Substitutions in a nanobody against EspL

The target is ESX-1 secretion-associated protein EspL from Mycolicibacterium: MTEQQFPQHPRVTETMDLINHAMALYDRLIEAQNTNSTTATDSTKTVAVTVNHFRWLTGVWIAPGTRTIGAAAFNKRLAEALANANALAQESADAIEAEHTRELDIAQRKVEEMVARYEGAPPSAVSAPVALPTLPTATPAASNDRW

The starting nanobody, numbered sequentially along its chain, is: QVQLVESGGGSVQAGGSLRLSCAASGNTSNILMMGWFRQAPGKEREGVAALIDIDGKTYYADSVKGRFTVSLDNAKNTVYLQMNSLKPEDTALYYCAAARFFVKYNPLLEAIIKYWGQGTQVTVSA

Computed backbone of the complex, before any changes:
């Protein structure tokens, strides 16, 4: 067994690139959540409200001609739009997380395929992870938790 | 609660045009965004185009930008996809989609879609 200088092996470089990609996906998730906003309307679709990830009101939109309905009707529509925006804000955050989880799973599958190549094992039909089996927005459990 | 029914699919030669329609019925008061997704054989479903109901803003996948146009007829709750300059790689099953909210970082995100249509086939021959 000969001890010698350990040059940078191509697998080390490729592994570091894949790890850095996975870390970048986490950074993108954090940025996507921190810059996300949720917009919802009242049932007449004449008032819309936008809230940020802190549920702070950041925007109001009013359809042309709506201002003639009077203050009481406007206030009711605004309150409805705000309630809808708050209710959907968690679903919006969950959708962003679900998509980034899918991207992370894809990145992990590429690492597994790289490891299989360097170990000489052929890739198997089950070595490639499939997409996440369930998106959170297809199940109302999270929305029930927001009551 | 909401049903989406697509129509207008078919076969066309490359360079041709097709217009897809999607009629929404039921309680659409909660729908903020309508759009189109497609799935080619052996591929994952991908977003094509979306339109925000209240202000008419539109979003497109890069692969279709400039060739496809999404529009909405509010009176009929019908969203359209005008597909021009069609290519063989546009061959896919096209789905109408509707969502209750909009995610700014990716308006074509499948995870936000609440309602799907049955799909209509578009085939583009060389």
């Amino acid at each position: 067994m000969t001890e010698q200088q350990f040059p940078q092996h191509p697998r080390v470089t490729e592994t570091m690139d894949l790890i850095n990609h996975a870390m970048a996906l986490y950074d993108r998730l954090i940025e996507a959540q921190n810059t996300n906003s949720t917009t919802a309307t009242d049932s007449t679709k004449t008032v819309a409200v936008t809230v940020n990830h802190f549920r702070w009101l950041t925007g109001v939109w009013i359809a042309p001609g709506t201002r003639t309905i009077g203050a009481a009707a406007f206030n009711k529509r605004l309150a409805e739009a705000l309630a809808n925006a708050n209710a959907l804000a968690q679903e919006s955050a969950d959708a962003i997380e679900a998509e980034h989880t899918r991207e992370l799973d894809i990145a992990q599958r590429k690492v597994e395929e790289m490891v299989a190549r360097y170990e000489g094992a052929p890739p198997s039909a089950v070595s490639a992870p499939v997409a996440l089996p369930t998106l959170p927005t297809a199940t109302p459990a999270a929305s029930n938790d927001r009551w | 609660q909401v049903q989406l029914v697509e129509s207008g699919g078919g076969s066309v030669q490359a360079g041709g045009s097709l217009r897809l329609s999607c009629a929404a019925s039921g309680n659409t008061s909660n729908i903020l965004m309508m759009g189109w997704f497609r799935q080619a054989p052996g591929k994952e479903r991908e977003g094509v185009a979306a339109l925000i109901d209240i202000d008419g803003k539109t979003y497109y996948a890069d692969s279709v930008k400039g060739r496809f146009t999404v529009s909405l007829d509010n009176a009929k709750n019908t969203v359209y996809l005008q597909m021009n300059s069609l290519k063989p790689e546009d061959t896919a099953l096209y789905y109408c989609a509707a969502a209750r909210f909009f995610v700014k970082y990716n308006p074509l995100l499948e995870a936000i879609i609440k309602y799907w249509g049955q799909g209509t086939q578009v085939t583009v021959s060389a």

All structures and outcomes here are computed predictions, and none has been tested by experiment.

1. Problem: What happens when the nanobody receives T28Q in CDR1 and V103S in CDR3? Solution: The pair is predicted to improve binding and becomes the parent. Position 28 keeps its backbone hydrogen bond to target K45. V103 lay against target I96, whereas S103 hydrogen-bonds to target N36 and S92, and binder F102 and K104 gain backbone bonds to target T39 and N36. A small hydroxyl plausibly suits this polar spot, though the two substitutions are not separated.

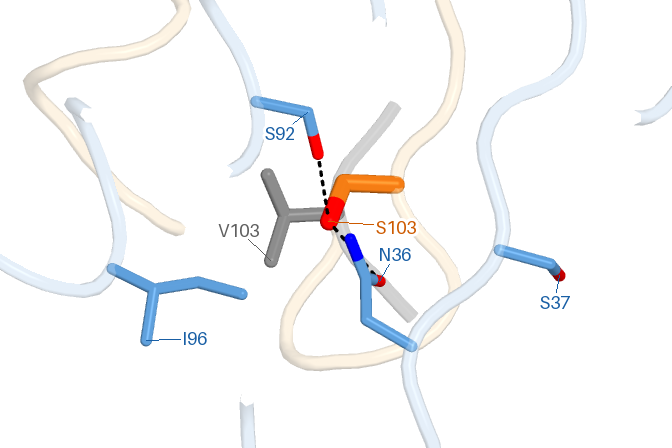
V103S with target N36, S37, S92 and I96, showing the old side chain in gray, the new in orange and the target in blue. These views use one predicted model apiece and draw its polar contacts as dashes; only those that persist from model to model count as bonds in the text.

2. Problem: How does the parent respond to S29W and I31V in CDR1, with F101N and Y105A in CDR3? Solution: Predicted binding is severely impaired, and the parent stays. No reliable pose emerges. In the parent, S29 touches target S43, I31's backbone bonds to K45, F101 covers T38, L88, E91 and S92, and Y105 covers A32, N36 and I96. Removing both rings probably sacrifices much buried surface.

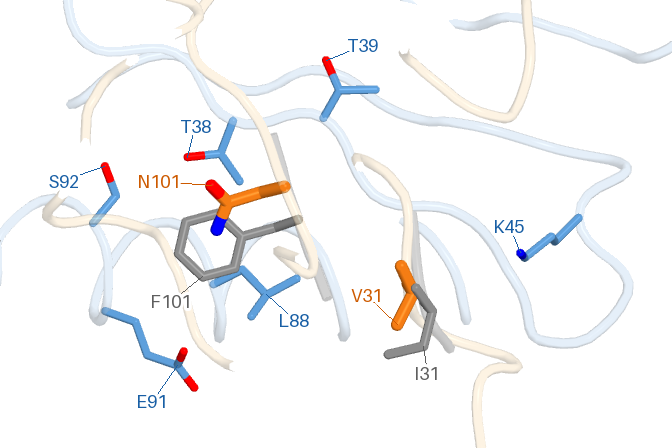
F101N and I31V with target T38, K45, L88, E91 and S92.

3. Problem: What follows from D53E and I54E in CDR2, plus F102S and N106D in CDR3? Solution: These are predicted to impair binding greatly and are dropped. The complex cannot be modelled with confidence. D53 had paired with target K45, I54 had rested on T41 and W61, F102 had contacted T39, and N106 had grazed E99. Putting charge into a hydrophobic contact, or an acid beside another acid, may be costly.

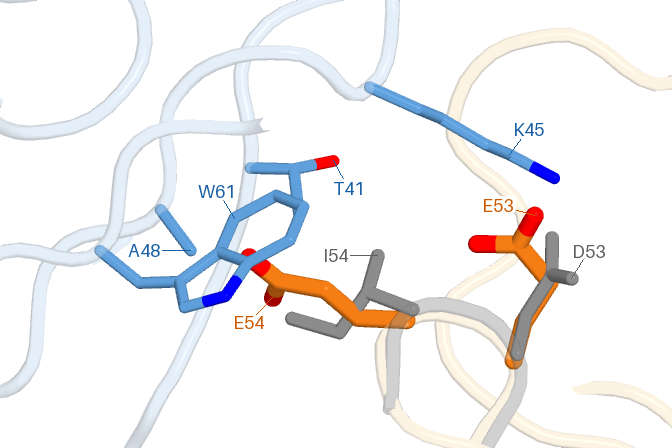
I54E and D53E, laid onto the parent's pose, with target T41, K45, A48 and W61.

4. Problem: What do D53G and Y105N do? Solution: They are predicted to impair binding sharply, so the parent remains. The pose is uncertain. Glycine cannot form D53's salt bridge to target K45, and asparagine offers far less surface than Y105 to target A32, N36 and I96. Either loss could be responsible.

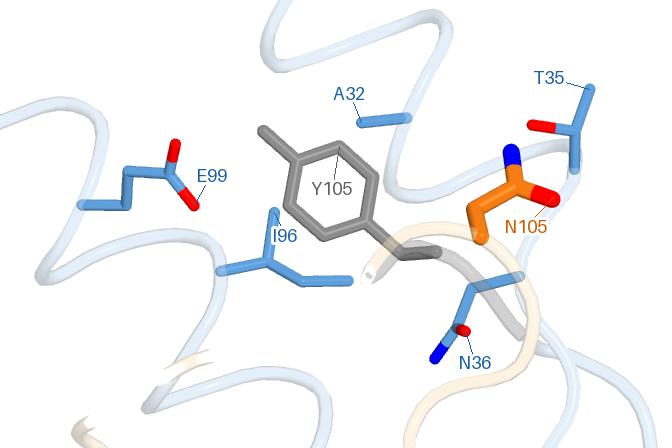
Y105N, laid onto the parent's pose, with target A32, N36 and I96.

5. Problem: How do F101L and F102W fare together? Solution: A large impairment of binding is predicted, and the design is set aside. F101 had lain against the target helix around L88, while F102 had touched strand residue T39 and paired with its backbone. Both replacements remain hydrophobic, and without a dependable pose the contacts do not explain the result.

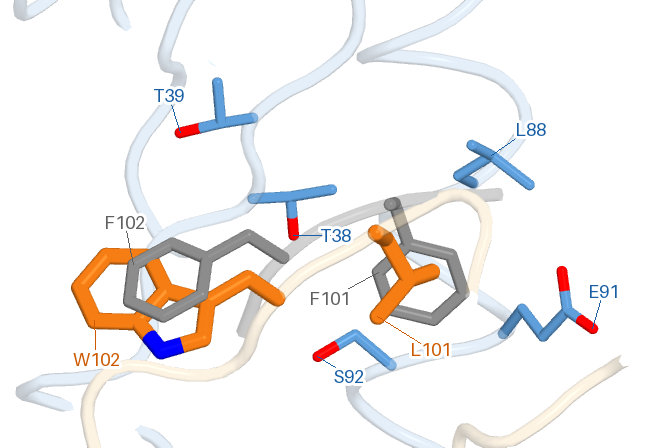
F101L and F102W with target T38, T39, L88, E91 and S92.

6. Problem: What is the effect of S103V with L109F, both in CDR3? Solution: Binding is predicted to be heavily impaired, leaving the parent in place. No trustworthy pose is found. Valine lacks the hydroxyl that bonded to target N36 and S92. Since the starting design docked with valine here, suspicion also falls on replacing L109 with a rigid ring against target A95, I96 and E99.

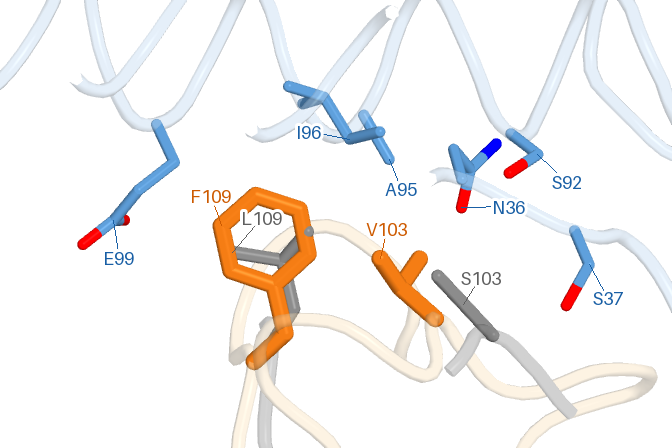
L109F and S103V with target N36, S92, A95, I96 and E99.

7. Problem: What comes of Q28T, I52M in CDR2, F101L and K104S? Solution: This design is predicted to improve binding and is the new parent. S104 keeps lysine's backbone bonds to target N36 and S37 and adds hydrogen bonds to S37, suggesting that a short polar side chain fits this loop. L101 holds target T38 and L88 but gives up E91 and S92. Position 28 still bonds to K45, and position 52 has no lasting target contact either way. Packing on target T41 passes from binder I54 to L32. No single substitution can take the credit.

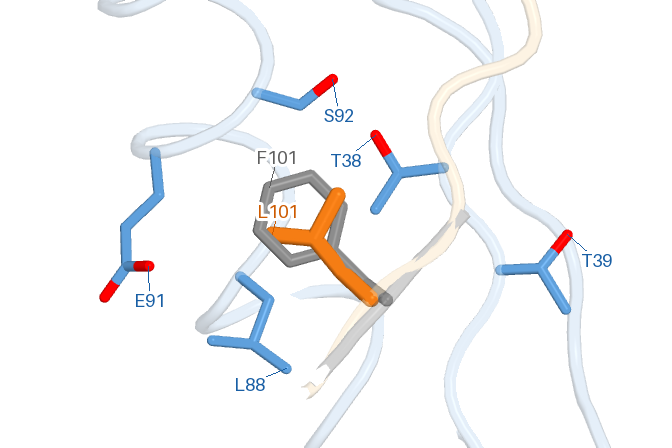
F101L with target T38, L88, E91 and S92.

8. Problem: How do the CDR1 substitutions S29Q and L32Q affect the parent? Solution: They are predicted to impair binding severely and are discarded. S29 had touched target S43, and L32 had lain across strand residues T39 and T41. The new pose is unreliable, but a polar amide is probably a poor match for leucine's packing against these threonines.

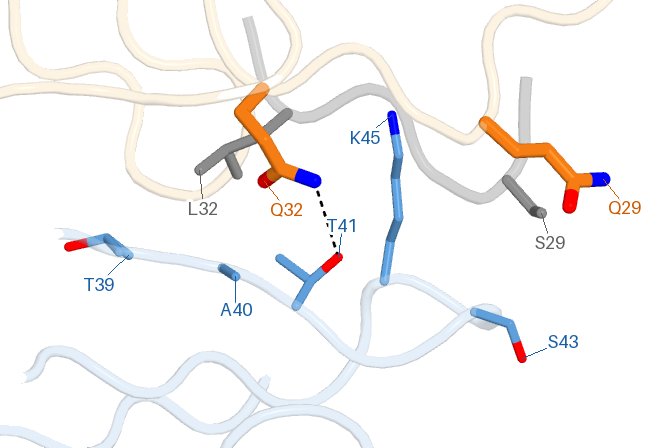
L32Q and S29Q with target T39, T41 and S43.

9. Problem: What results from L32I, L101K, F102L and S103P? Solution: The prediction is greatly impaired binding, so the parent stands. No convincing complex forms. Binder L32 and F102 had both touched target T39. Lysine brings charge to L101's contact with target T38 and L88, while proline removes the hydroxyl that bonded to N36 and may distort CDR3 beside its backbone pairing.

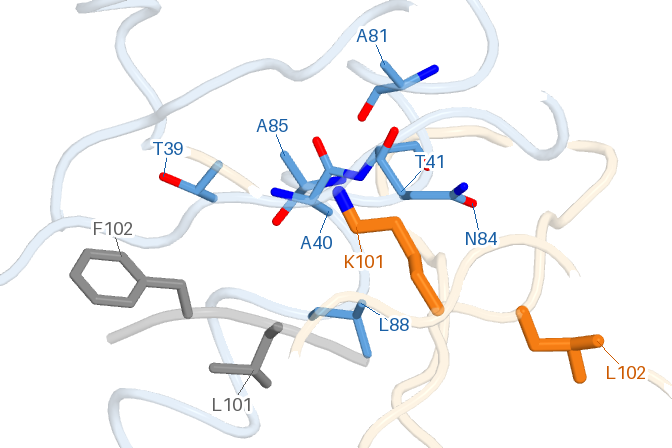
F102L and L101K, laid onto the parent's pose, with target T39, T41 and L88.

10. Problem: What do F102V and L109W bring? Solution: Together they are predicted to impair binding markedly, and neither is kept. The pose is again unresolved. Valine offers less surface than F102 did beside target T39, and tryptophan may be too bulky for L109's place on target A95, I96 and E99.

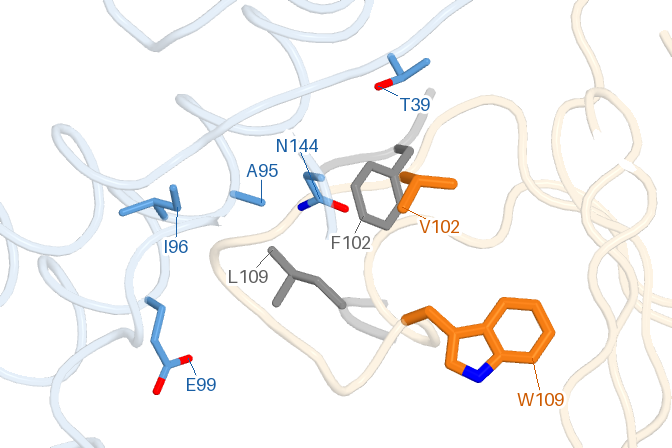
F102V and L109W with target T39, A95, I96 and E99.

11. Problem: How does S29Q with S103A compare? Solution: A steep impairment of binding is predicted, and the parent is retained. Q29 only brushes target S43 and K45, where serine sat against S43. A103 loses the hydrogen bond to target N36 and merely skims S37 and S92, while binder R100 leaves target L88. Small size alone seems insufficient at 103, although Q29 may contribute.

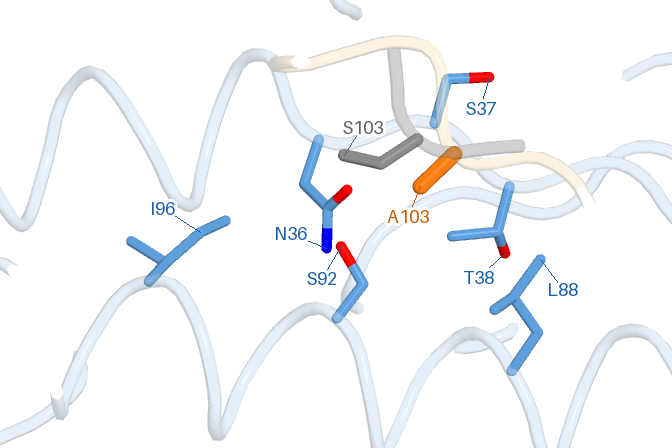
S103A with target N36, S37, L88 and S92.

12. Problem: What happens in CDR3 with R100Y and Y105H? Solution: The pair is predicted to impair binding strongly and is not adopted. R100 lay against target L88 and formed a salt bridge with E91, whereas neutral Y100 only grazes T39 and L88. Y105 covered target A32, N36 and I96 and hydrogen-bonded to N36 and E99, but the smaller H105 makes no persistent contact. Two likely anchors go at once.

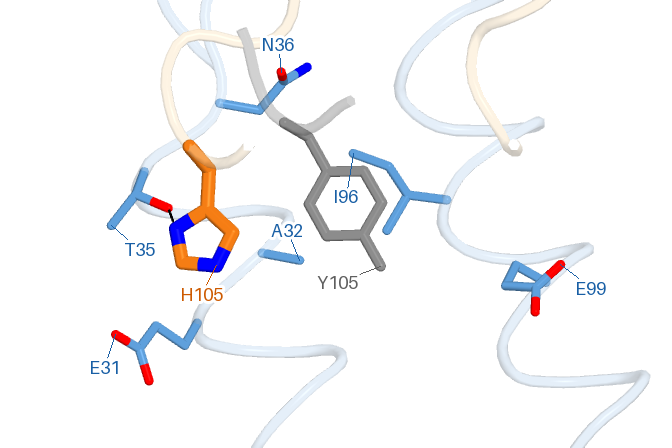
Y105H with target A32, N36, I96 and E99.

13. Problem: What is the outcome of S29N with F102W? Solution: This combination is predicted to improve binding and becomes the parent. Position 29 trades packing on target S43 for light contact along T41 to K45. W102 keeps the backbone pairing with target T39 but no longer packs on it. These contacts do not explain the gain. F101L and F102W, unfavorable together in design 5, now coexist, so the surrounding sequence appears to matter.

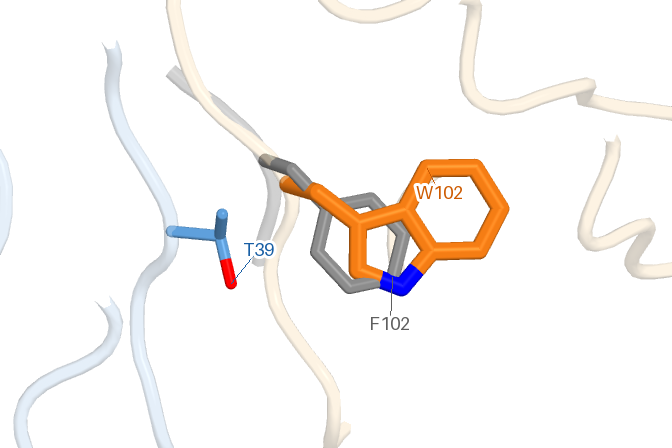
F102W with target T39.

14. Problem: What follows from N29S, R100N, L101G and S104K? Solution: Binding is predicted to be impaired, and the parent is unchanged. N100 exchanges arginine's contacts with target L88 and E91 for a backbone bond to T41. G101 loses leucine's packing, and K104 loses serine's extra bonds to target S37. CDR1 gains contacts, including S29 with target S43 and T44, but binder T28 loses its bond to K45. The CDR3 losses probably outweigh the gains.

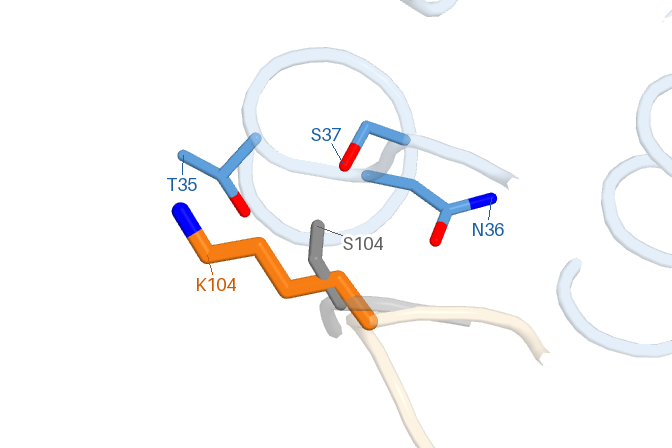
S104K with target T35, N36 and S37.

15. Problem: How do S104Y and Y105W perform? Solution: They are predicted to impair binding and are not carried forward. Y104 gives up serine's extra bonds to target S37 but packs along S37 to T39 and hydrogen-bonds to T39. W105 keeps tyrosine's contacts with target A32, N36, I96 and H100. The pose shifts, perhaps to accommodate the added bulk, so a broader contact need not be a better one.

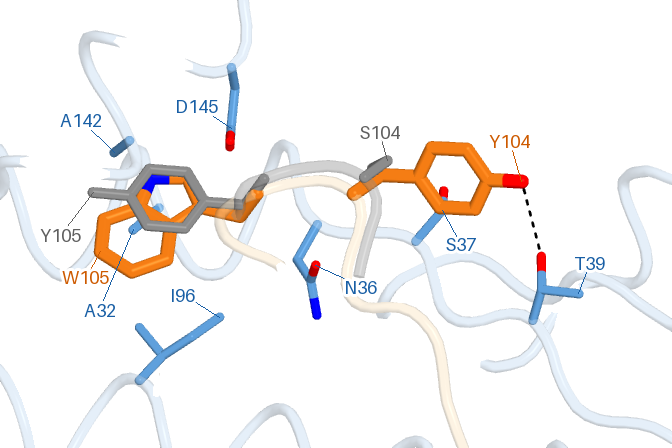
Y105W and S104Y with target A32, N36, S37, T39 and I96.

16. Problem: What do N30S in CDR1 and S103Y do? Solution: They are predicted to impair binding greatly, so the parent holds. Position 30 has no stable target contact before or after. Y103 packs against target N36 and I96 in place of serine's hydrogen bond, and binder S104 and Y105 both lose their backbone bonds to N36. The ring probably pushes CDR3 away from this loop.

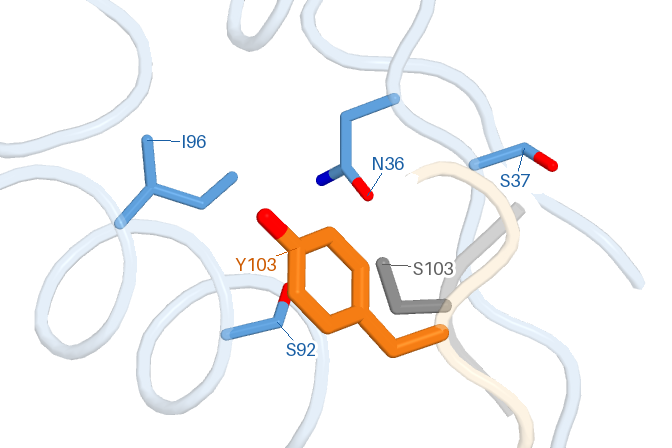
S103Y with target N36, S37, S92 and I96.

17. Problem: What is the effect of I54W with L109Y? Solution: A severe impairment of binding is predicted, and the parent is kept. W54 stays on target W61 but exchanges K45 for T41 and A48. Y109 touches target A95, I96 and E99, just as leucine did. The contacts do not account for so large a drop, though both rings may fit less snugly than the aliphatic side chains.

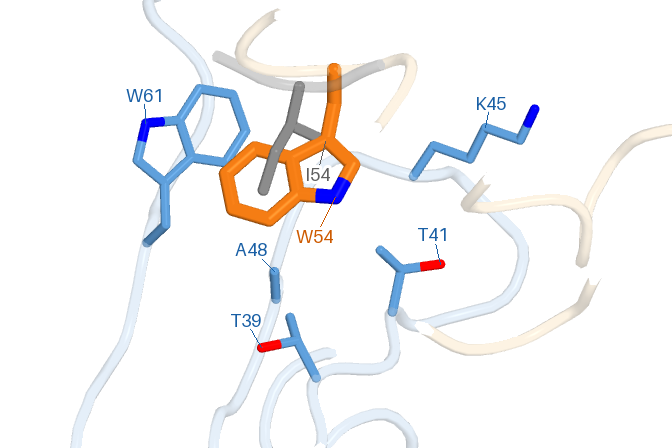
I54W with target T41, K45, A48 and W61.

The best overall is design 13, predicted to improve binding greatly over the start through S29N, I52M, F101L, F102W, V103S and K104S: QVQLVESGGGSVQAGGSLRLSCAASGNTNNILMMGWFRQAPGKEREGVAALMDIDGKTYYADSVKGRFTVSLDNAKNTVYLQMNSLKPEDTALYYCAAARLWSSYNPLLEAIIKYWGQGTQVTVSA

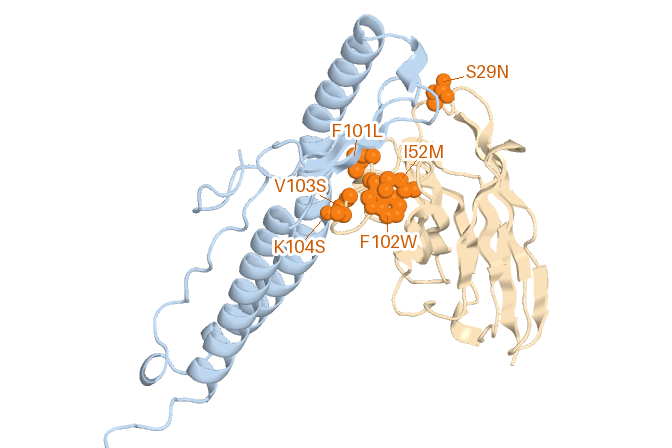
The final complex, with the target pale blue, the nanobody pale orange and side chains that differ from the start as orange spheres.

The predictions favor a CDR3 whose backbone pairs with target N36, S37 and T39, helped by small hydroxyl side chains at binder positions 103 and 104. Around these, they favor R100 against target L88 and E91, a hydrophobic residue at 101 against T38 and L88, and an aromatic at 102. Y105 covers target A32, N36, I96 and H100, while L109 and A111 rest on the helix around target A95.

Target K45 is held by binder D53 and the backbones of T28 and I31. Aliphatic L32 and I54 suit target T39 and W61 respectively, and framework E44 forms a salt bridge with target R102.

The predictions disfavor losing the hydroxyl at binder position 103, shrinking Y105, removing the charges at 53 and 100, placing polar residues at 32, 54 or 101, and putting aromatic rings at 109. These preferences are inferred from substitutions made in combination, so none is established on its own.